Mutating a minibinder against a Nakamurella antarctica phosphatase

The target is a protein-tyrosine-phosphatase from Nakamurella antarctica.

Target sequence: MQTSDSRLHVSIICTGNICRSPIGEHVLRAAIAEAGLSEQVRVSSAGTGSWHVGQGANPPAAKVLADHGYPHDHVAQQITAEKLDRIDLALAADRGHLHDLLQLRPDPTGERVMLLRSFDPTSDGASDVPDPYGRDEAEFVRVLKMIEAAVPGVVAEISRRLQSRSSSPADAPFEPTP

Starting minibinder: MVREFIRLLRTSPEALRILREGARRLRSGERRFERRVRRFLRREGVSENLYFYFYFYAAYYRRRGEPPL

Predicted structure:
């Protein structure tokens, strides 16, 4: 039986769902909580591949999360077209992930499937989050910092969408949730 | 919208100044910041919804102590 969850659903997508996307998930979820949006927004993550389904976060990914004050509990899952239909905003870690998602479902408006780092004003707008799998701790810290720099823009976009959902077409924007 | 926000920051000295001043003062002046940003956006002929980007990036830079761009 399906329970109703009317929250805006945002999901971070990478290949295995053990490195980049669990980091993205926990960083974004923390920012959503800090913005007071947890009752309105659901955050998840998934991978384009199936190799690691059921596994927790890769140990260095869990470590970098813990070292920086984030949770790291995780169970890897694979994205499907049906799961993607239930995601309002899918954030691809790299352009390969973006292309894979678009093969599952077209996105003619470009508003449902986007590059995560397109939200980082310090990037060139087309930058990937590099794959840290099998690399040293410094690479995982670099990934964390890239994600952290993109997350304020993601929260801003989420806030804009939430206002649009709750408002009439004639709405003036109201104050962001503190 | 994010692409339009980034373009504005890179092409308008006023946009960057507003963001930087917001980052300094956001805690005590949210309503004044909002009015200033929305007035600026109207003058630029762009969506007032870009206000959310100004707000959350100002808050981000304030917490980290880093100047925007």
């Amino acid at each position: 039986m399906q329970t109703s969850d009317s929250r805006l659903h945002v999901s971070i997508i990478c290949t295995g769902n053990i490195c980049r996307s669990p980091i993205g998930e926990h960083v974004l979820r923390a920012a959503i909580a800090e913005a007071g949006l947890s009752e309105q927004v659901r955050v998840s993550s998934a991978g384009t591949g199936s190799w690691h389904v059921g596994q927790g976060a890769n140990p260095p990914a869990a470590k970098v999360l813990a070292d920086h004050g984030y949770p790291h509990d995780h169970v890897a899952q694979q994205i499907t077209a049906e799961k993607l239909d239930r995601i309002d905003l899918a954030l691809a870690a790299d352009r390969g992930h973006l292309h894979d998602l678009l093969q599952l479902r077209p996105d003619p408006t470009g508003e449902r499937v986007m590059l995560l780092r397109s939200f980082d004003p310090t990037s060139d707008g087309a930058s990937d989050v590099p794959d840290p799998y099998g690399r040293d701790e410094a690479e995982f810290v670099r990934v964390l910092k890239m994600i952290e720099a993109a997350v304020p823009g993601v929260v801003a976009e989420i806030s804009r969408r939430l206002q649009s959902r709750s408002s009439s077409p004639a709405d003036a924007p109201f104050e962001p949730t503190p | 919208m994010v692409r339009e926000f980034i373009r504005l920051l890179r092409t308008s000295p006023e946009a960057l100044r507003i963001l930087r001043e917001g980052a300094r003062r956001l805690r005590s002046g949210e309503r004044r910041f909002e009015r200033r940003v929305r007035r600026f956006l109207r003058r630029e002929g762009v969506s007032e919804n870009l206000y959310f980007y100004f707000y959350f990036y100002a808050a981000y830079y304030r917490r980290r102590g880093e100047p925007p761009l």

Every structure and binding effect described here is predicted by computer, and none has been measured in a laboratory.

1. Problem: The binder's Pro67 sits in a loop and makes no lasting contact with the target. What does Pro67Glu do? Solution: Predicted affinity rises sharply, and this variant becomes the parent, the design that later variants are built on and compared with. Glu67 finds no steady partner either, so the contacts do not explain the gain. Added charge or a freer backbone might contribute.

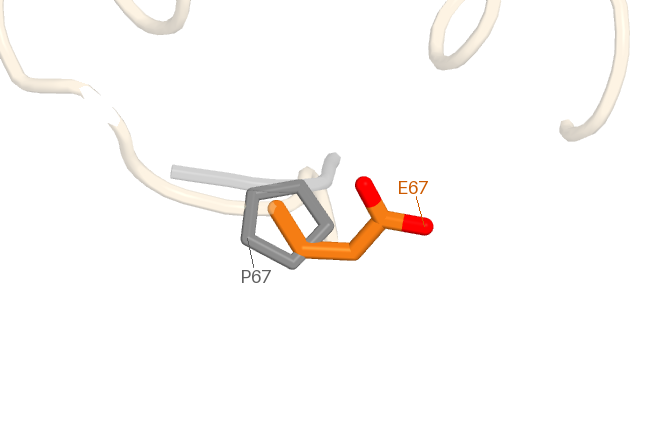
Pro67Glu, with the old side chain in gray and the new one in orange; target residues, blue in these close-ups, are too distant to appear here. In every panel, a dashed line is a polar contact in that particular model; the discussion ignores those that don't recur across predictions.

2. Problem: Tyr60, on the binder's fourth helix, rests against the target's Glu148, Ala149 and Pro152. How does Tyr60Val fare? Solution: Predicted binding is far weaker, and Tyr60 stays. The variant has no reliable placement on the target. Valine probably cannot reach the surface that the ring covers, and its branched side chain is less comfortable in a helix.

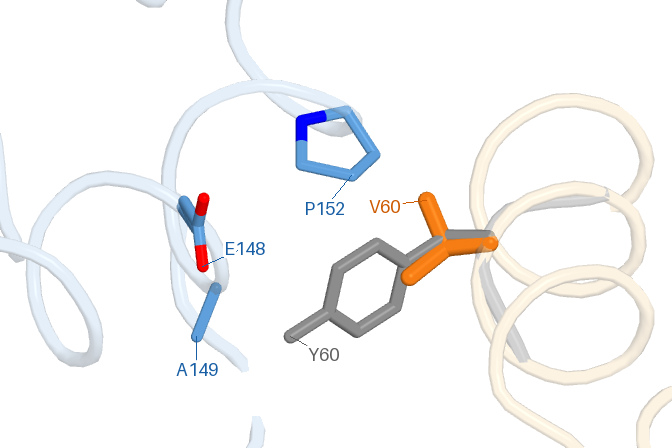
Tyr60Val laid onto the parent's pose, with the target's Glu148, Ala149 and Pro152.

3. Problem: Asn49, on the same binder helix, lies against the target's Arg160. What follows from Asn49Asp? Solution: The mutation is computed to be favorable and joins the parent. Asp49 touches the same arginine. No salt bridge appears, but a negative charge near a positive one is a plausible advantage at almost no change in size.

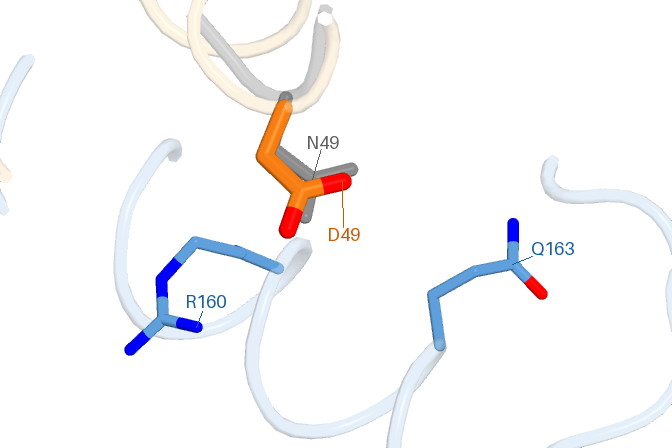
Asn49Asp beside the target's Arg160 and Gln163.

4. Problem: The binder's Tyr61, also on the fourth helix, only grazes the target's Thr122. What happens with Tyr61Glu? Solution: Predicted affinity falls steeply, so the parent is unchanged. Glu61 has no steady target contact. Although the binder's Leu9 now meets the target's Pro121, its Arg10 and Tyr57 lose hydrogen bonds to the backbone of Pro121 and Ala149, respectively, and its Tyr60 leaves Glu148. These scattered changes suggest that Tyr61 helps position its neighbors.

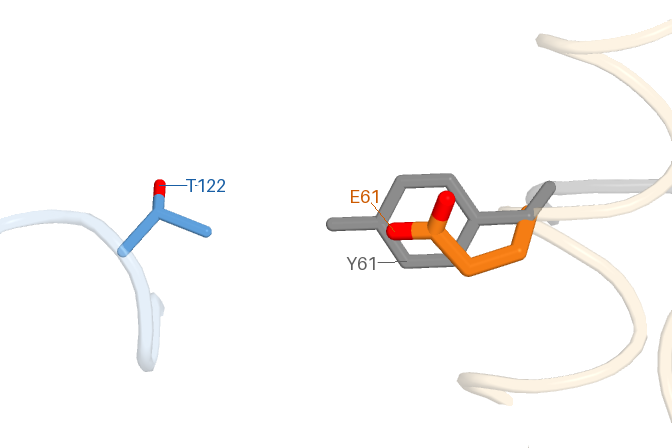
Tyr61Glu near the target's Thr122.

5. Problem: The binder's loop residue Glu67 has no stable partner on the target. How does Glu67Asp compare? Solution: Predicted affinity is lower, and glutamate is retained. Asp67 is equally unattached, leaving the contacts silent on the cause. Both residues are acidic, so charge alone seems insufficient to explain the preference.

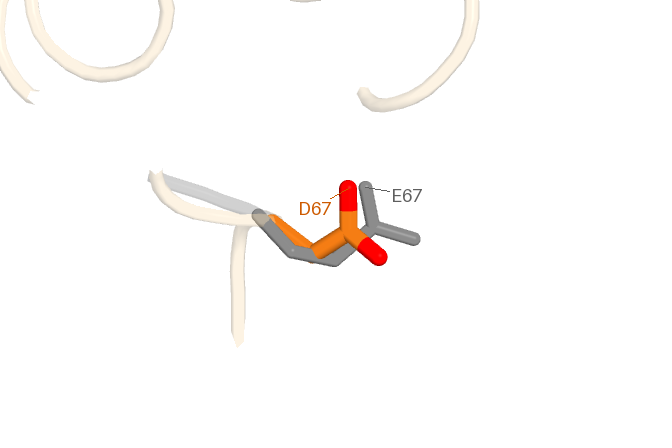
Glu67Asp, with no target residue near enough to be drawn.

6. Problem: On the binder's fourth helix, Tyr55 has no steady target contact, and Arg63 forms a salt bridge with the target's Glu34. The binder's Tyr57 lies against the target's Pro121, Pro152 and Gly153 and hydrogen-bonds to the backbone of Phe119, Ala149 and Gly153. What do Tyr55Phe, Tyr57Phe and Arg63Ala do together? Solution: The variant is superior by the score, and all three mutations carry forward. Phe57 keeps the ring contacts without the hydrogen bonds, Phe55 and Ala63 make no lasting contact, and the binder's Asp49 gains a hydrogen bond to the target's Gln163. Burying a hydroxyl costs it its bonds to water, so a plain ring may serve well among prolines and glycine. Still, no single mutation can take the credit.

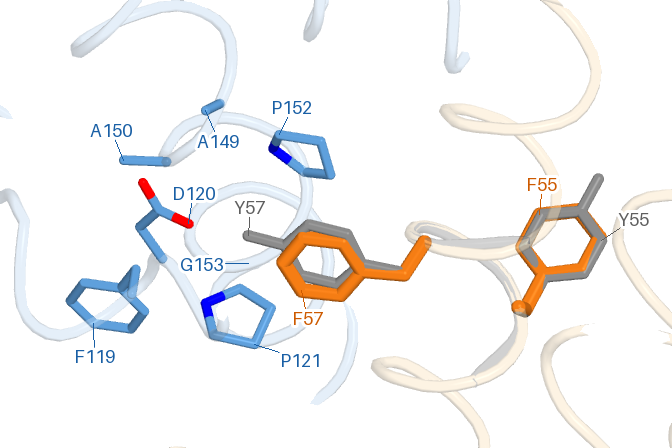
Tyr57Phe and Tyr55Phe, with target residues including Phe119, Pro121, Ala149, Pro152 and Gly153.

7. Problem: The binder's Asp49 touches the target's Arg160 and hydrogen-bonds to Gln163. What is the effect of Asp49Trp? Solution: Predicted binding is weaker, and Asp49 remains. Tryptophan spreads over the target's Arg160, Gln163, Ser164, Pro169 and Ala172, while the binder's Phe52 picks up the target's Phe174. Much of that added surface belongs to the target's probably flexible tail, and may not repay the lost charge and hydrogen bond.

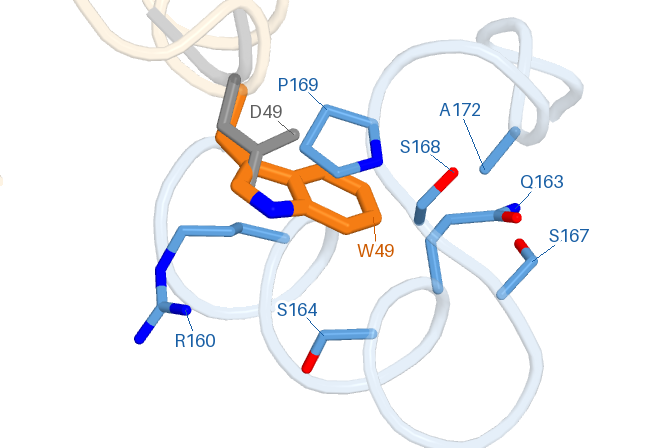
Asp49Trp with target residues including Arg160, Gln163, Ser164, Pro169 and Ala172.

8. Problem: The binder's Phe56 covers the target's Ala35, Pro152, Val155 and Ala156, and neighboring Phe57 meets Pro121, Pro152 and Gly153. Leu69, at the binder's end, touches the target's Pro121 and Thr122. How does the combination Phe56Pro, Phe57Asn and Leu69Val perform? Solution: It is computed to be highly unfavorable and is dropped. No dependable binding geometry emerges. Proline likely disrupts the fourth helix, and two rings vanish from a nonpolar patch, though the individual costs cannot be separated.

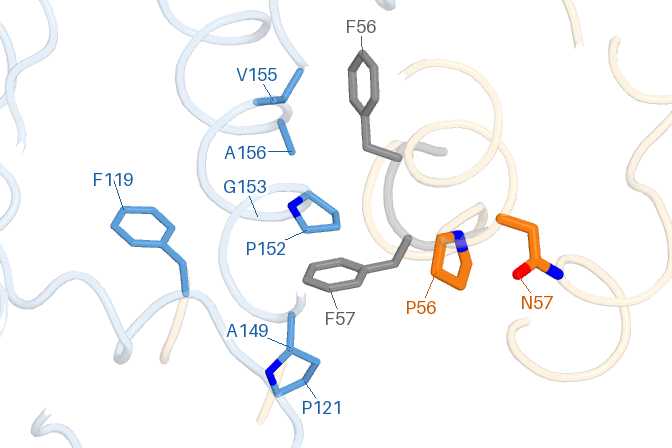
Phe56Pro and Phe57Asn laid onto the parent's pose, with target residues including Pro121, Pro152, Gly153, Val155 and Ala156.

9. Problem: The binder's Met1 touches the target's Arg160. On the binder's fourth helix, Phe52 lies across the target's Ala156, Ser159, Arg160 and Gln163, and Tyr60 meets Glu148 and Pro152. What comes of Met1Leu, Phe52Ile and Tyr60Val? Solution: Predicted affinity is much lower, and the parent stands. The variant's position on the target is uncertain. Tyr60Val was very costly alone and could account for this, so little can be concluded about the other two mutations.

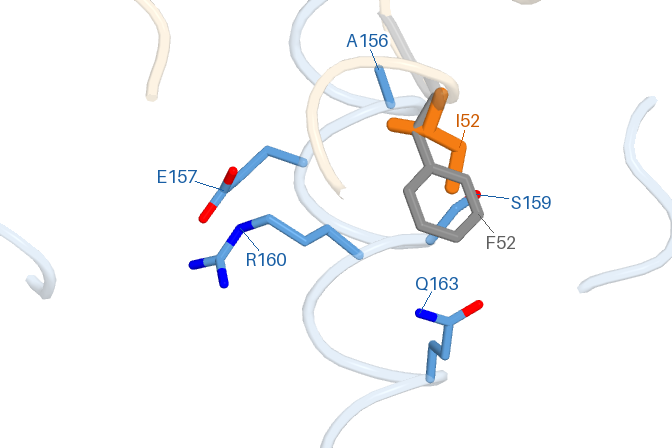
Phe52Ile laid onto the parent's pose, with the target's Ala156, Glu157, Ser159, Arg160 and Gln163.

10. Problem: The binder's Phe52 contacts a largely polar patch of the target, made of Ala156, Ser159, Arg160 and Gln163. What does Phe52His change? Solution: Predicted affinity holds about level, and the parent keeps Phe52. Histidine covers the same residues and adds hydrogen bonds to Ser159 and Gln163. Meanwhile the binder's Asp49 loses its bond to Gln163, and its Phe56 trades the target's Pro152 for Ser159. Gains and losses may cancel, with either flat ring fitting this site.

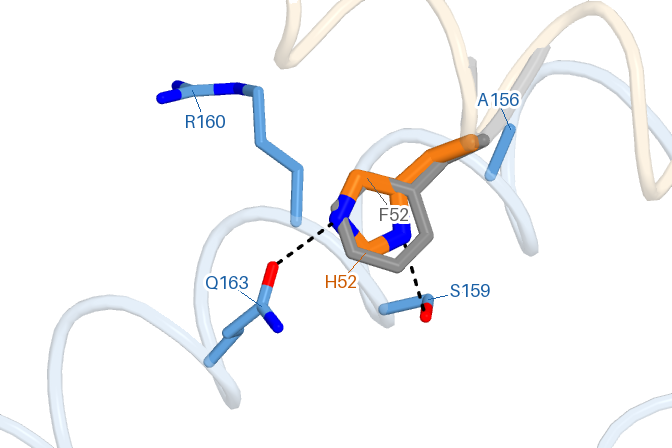
Phe52His against the target's Ala156, Ser159, Arg160 and Gln163.

11. Problem: The binder's Tyr53 lies on the target's Gly153, Ala156 and Glu157, hydrogen-bonding to the last. It shares Ala156 with the binder's Phe52 and Phe56, which also reach the target's Arg160 and Val155, respectively. What results from Phe52Ala, Tyr53Leu and Phe56Ile? Solution: By the score, the variant is markedly inferior, and it is set aside. The model cannot dock it with confidence. All three replacements are nonpolar, which suggests that hydrophobicity alone cannot stand in for this group's size, shape and hydrogen bonding.

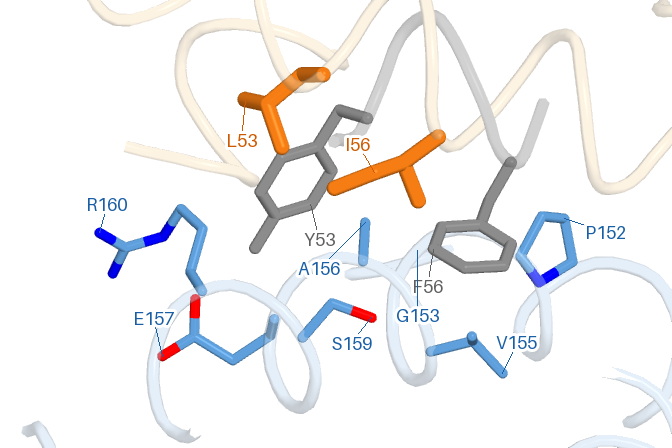
Phe56Ile and Tyr53Leu, with target residues including Pro152, Gly153, Val155, Ala156 and Glu157.

12. Problem: On the binder's first helix, Val2 touches the target's Phe119 and Ile6 touches Pro121. The binder's Leu69 meets Pro121 and Thr122. How do Val2Thr, Ile6Met and Leu69Tyr fare together? Solution: Predicted affinity falls, and none is adopted. Thr2 reaches both Phe119 and Pro121, Met6 stays on Pro121, and the binder's Phe5 joins them there, while Tyr69 keeps only Thr122. A polar threonine beside Phe119 or the loss of leucine's fit on Pro121 could be responsible, but neither is isolated.

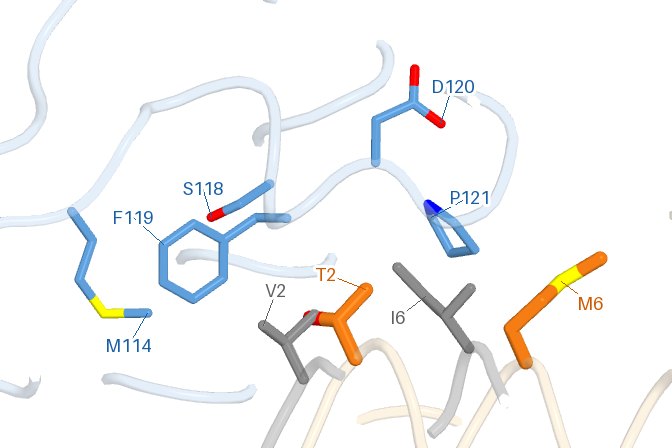
Val2Thr and Ile6Met with the target's Met114, Ser118, Phe119, Asp120 and Pro121.

13. Problem: The binder's Val2 sits against the target's Phe119, while its Phe52 and Tyr53 cover the target helix from Gly153 to Gln163. What happens with Val2Tyr, Phe52Asn and Tyr53Ala? Solution: Predicted binding is much weaker, so the parent is kept. No trustworthy complex is obtained. Removing both rings likely strips away important packing along with the hydrogen bond to the target's Glu157, and tyrosine may also crowd valine's spot.

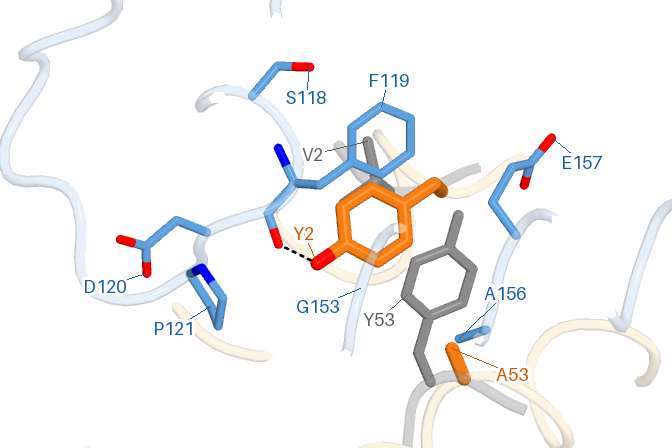
Val2Tyr and Tyr53Ala, with target residues including Phe119, Pro121, Gly153, Ala156 and Glu157.

14. Problem: The binder's Met1 touches the target's Arg160, its Tyr53 hydrogen-bonds to Glu157, and its Phe57 nestles among Pro121, Pro152 and Gly153. What do Met1Gln, Tyr53Glu and Phe57His do? Solution: Predicted affinity drops sharply, and the mutations are discarded. The binding arrangement is left unresolved. Glu53 would plausibly repel the target's Glu157, and His57 would bring a polar ring into a nonpolar site, though their shares of the loss are unknown.

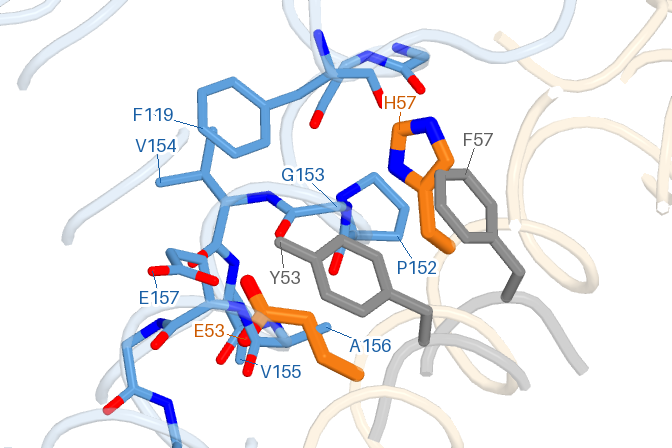
Phe57His and Tyr53Glu laid onto the parent's pose, with target residues including Phe119, Pro152, Gly153, Ala156 and Glu157.

15. Problem: The binder's Tyr61 makes only glancing contact with the target's Thr122. How does Tyr61Asp compare? Solution: The mutation is computed to be strongly unfavorable, and tyrosine stays. This variant has no well-defined place on the target. Both acids tried here cost heavily, so the ring may support the binder's structure, or negative charge may be unwelcome at this spot.

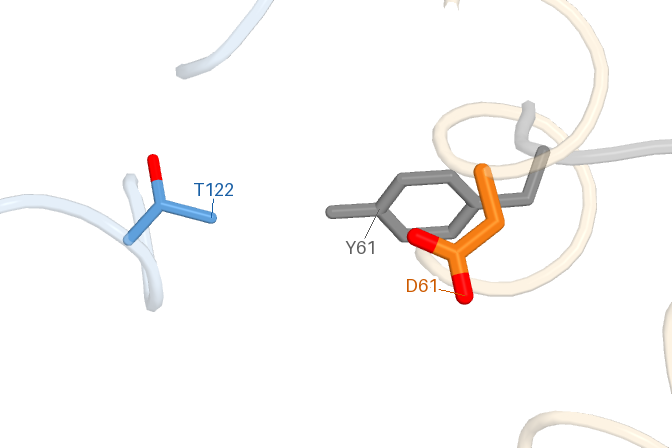
Tyr61Asp laid onto the parent's pose, near the target's Thr122.

16. Problem: Arg10, on the binder's first helix, hydrogen-bonds to the backbone of the target's Ser123. What is the effect of Arg10Phe? Solution: Predicted affinity is far lower, and Arg10 is retained. The binder adopts a different pose, with Phe10 against the target's Ala35, Leu37, Val155 and Ser159. Phenylalanine cannot make arginine's hydrogen bond, and it may draw the binder toward this greasier patch at the expense of the original fit.

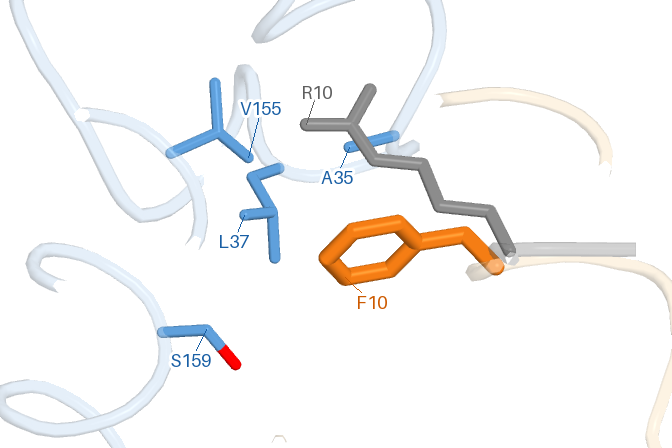
Arg10Phe, with the parent laid onto the new pose, beside the target's Ala35, Leu37, Val155 and Ser159.

The best design overall is variant 6, which carries Asn49Asp, Tyr55Phe, Tyr57Phe, Arg63Ala and Pro67Glu. Its interface is modelled with confidence, and its predicted affinity is far higher than the starting design's.

Final minibinder: MVREFIRLLRTSPEALRILREGARRLRSGERRFERRVRRFLRREGVSEDLYFYFFFFAAYYRARGEEPL

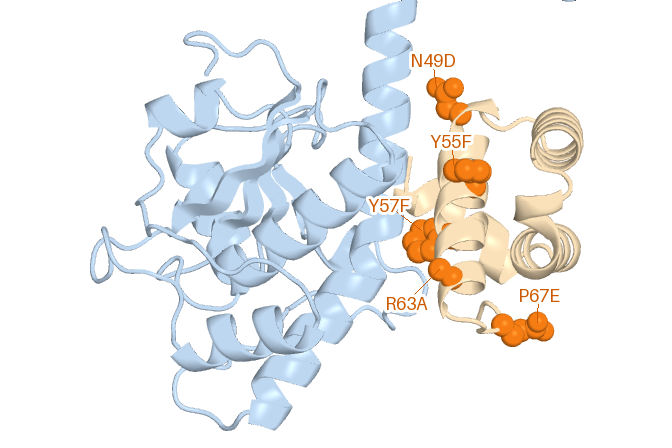
The whole final complex, with the target in pale blue, the binder in pale orange and side chains that differ from the start as orange spheres.

For this target, the predictions favor a helix that lays aromatic rings along the target's stretch from Glu148 to Gln163. The binder's Phe56 and Phe57 cover the nonpolar surface around the target's Pro152, its Tyr53 bonds to Glu157, and its Tyr60 covers Glu148 and Pro152. Binder position 52, facing a more polar patch, accepts phenylalanine or histidine. The evidence for positions 53, 56 and 57 comes only from combined mutations.

Around this core, the predictions favor aspartate at binder position 49, beside the target's Arg160, and arginine at 10, reaching the backbone of the target's Ser123. The binder's aliphatic Val2, Ile6 and Leu69, as a group, suit the target's Phe119 and Pro121. Tyr61 and Glu67 are also preferred on the binder, despite little or no direct contact.

The predictions argue against replacing the fourth helix's interface rings with smaller nonaromatic residues, placing an acid at binder position 61, or swapping the polar side chains at 10 and 49 for bulky aromatics, even when those touch more of the target.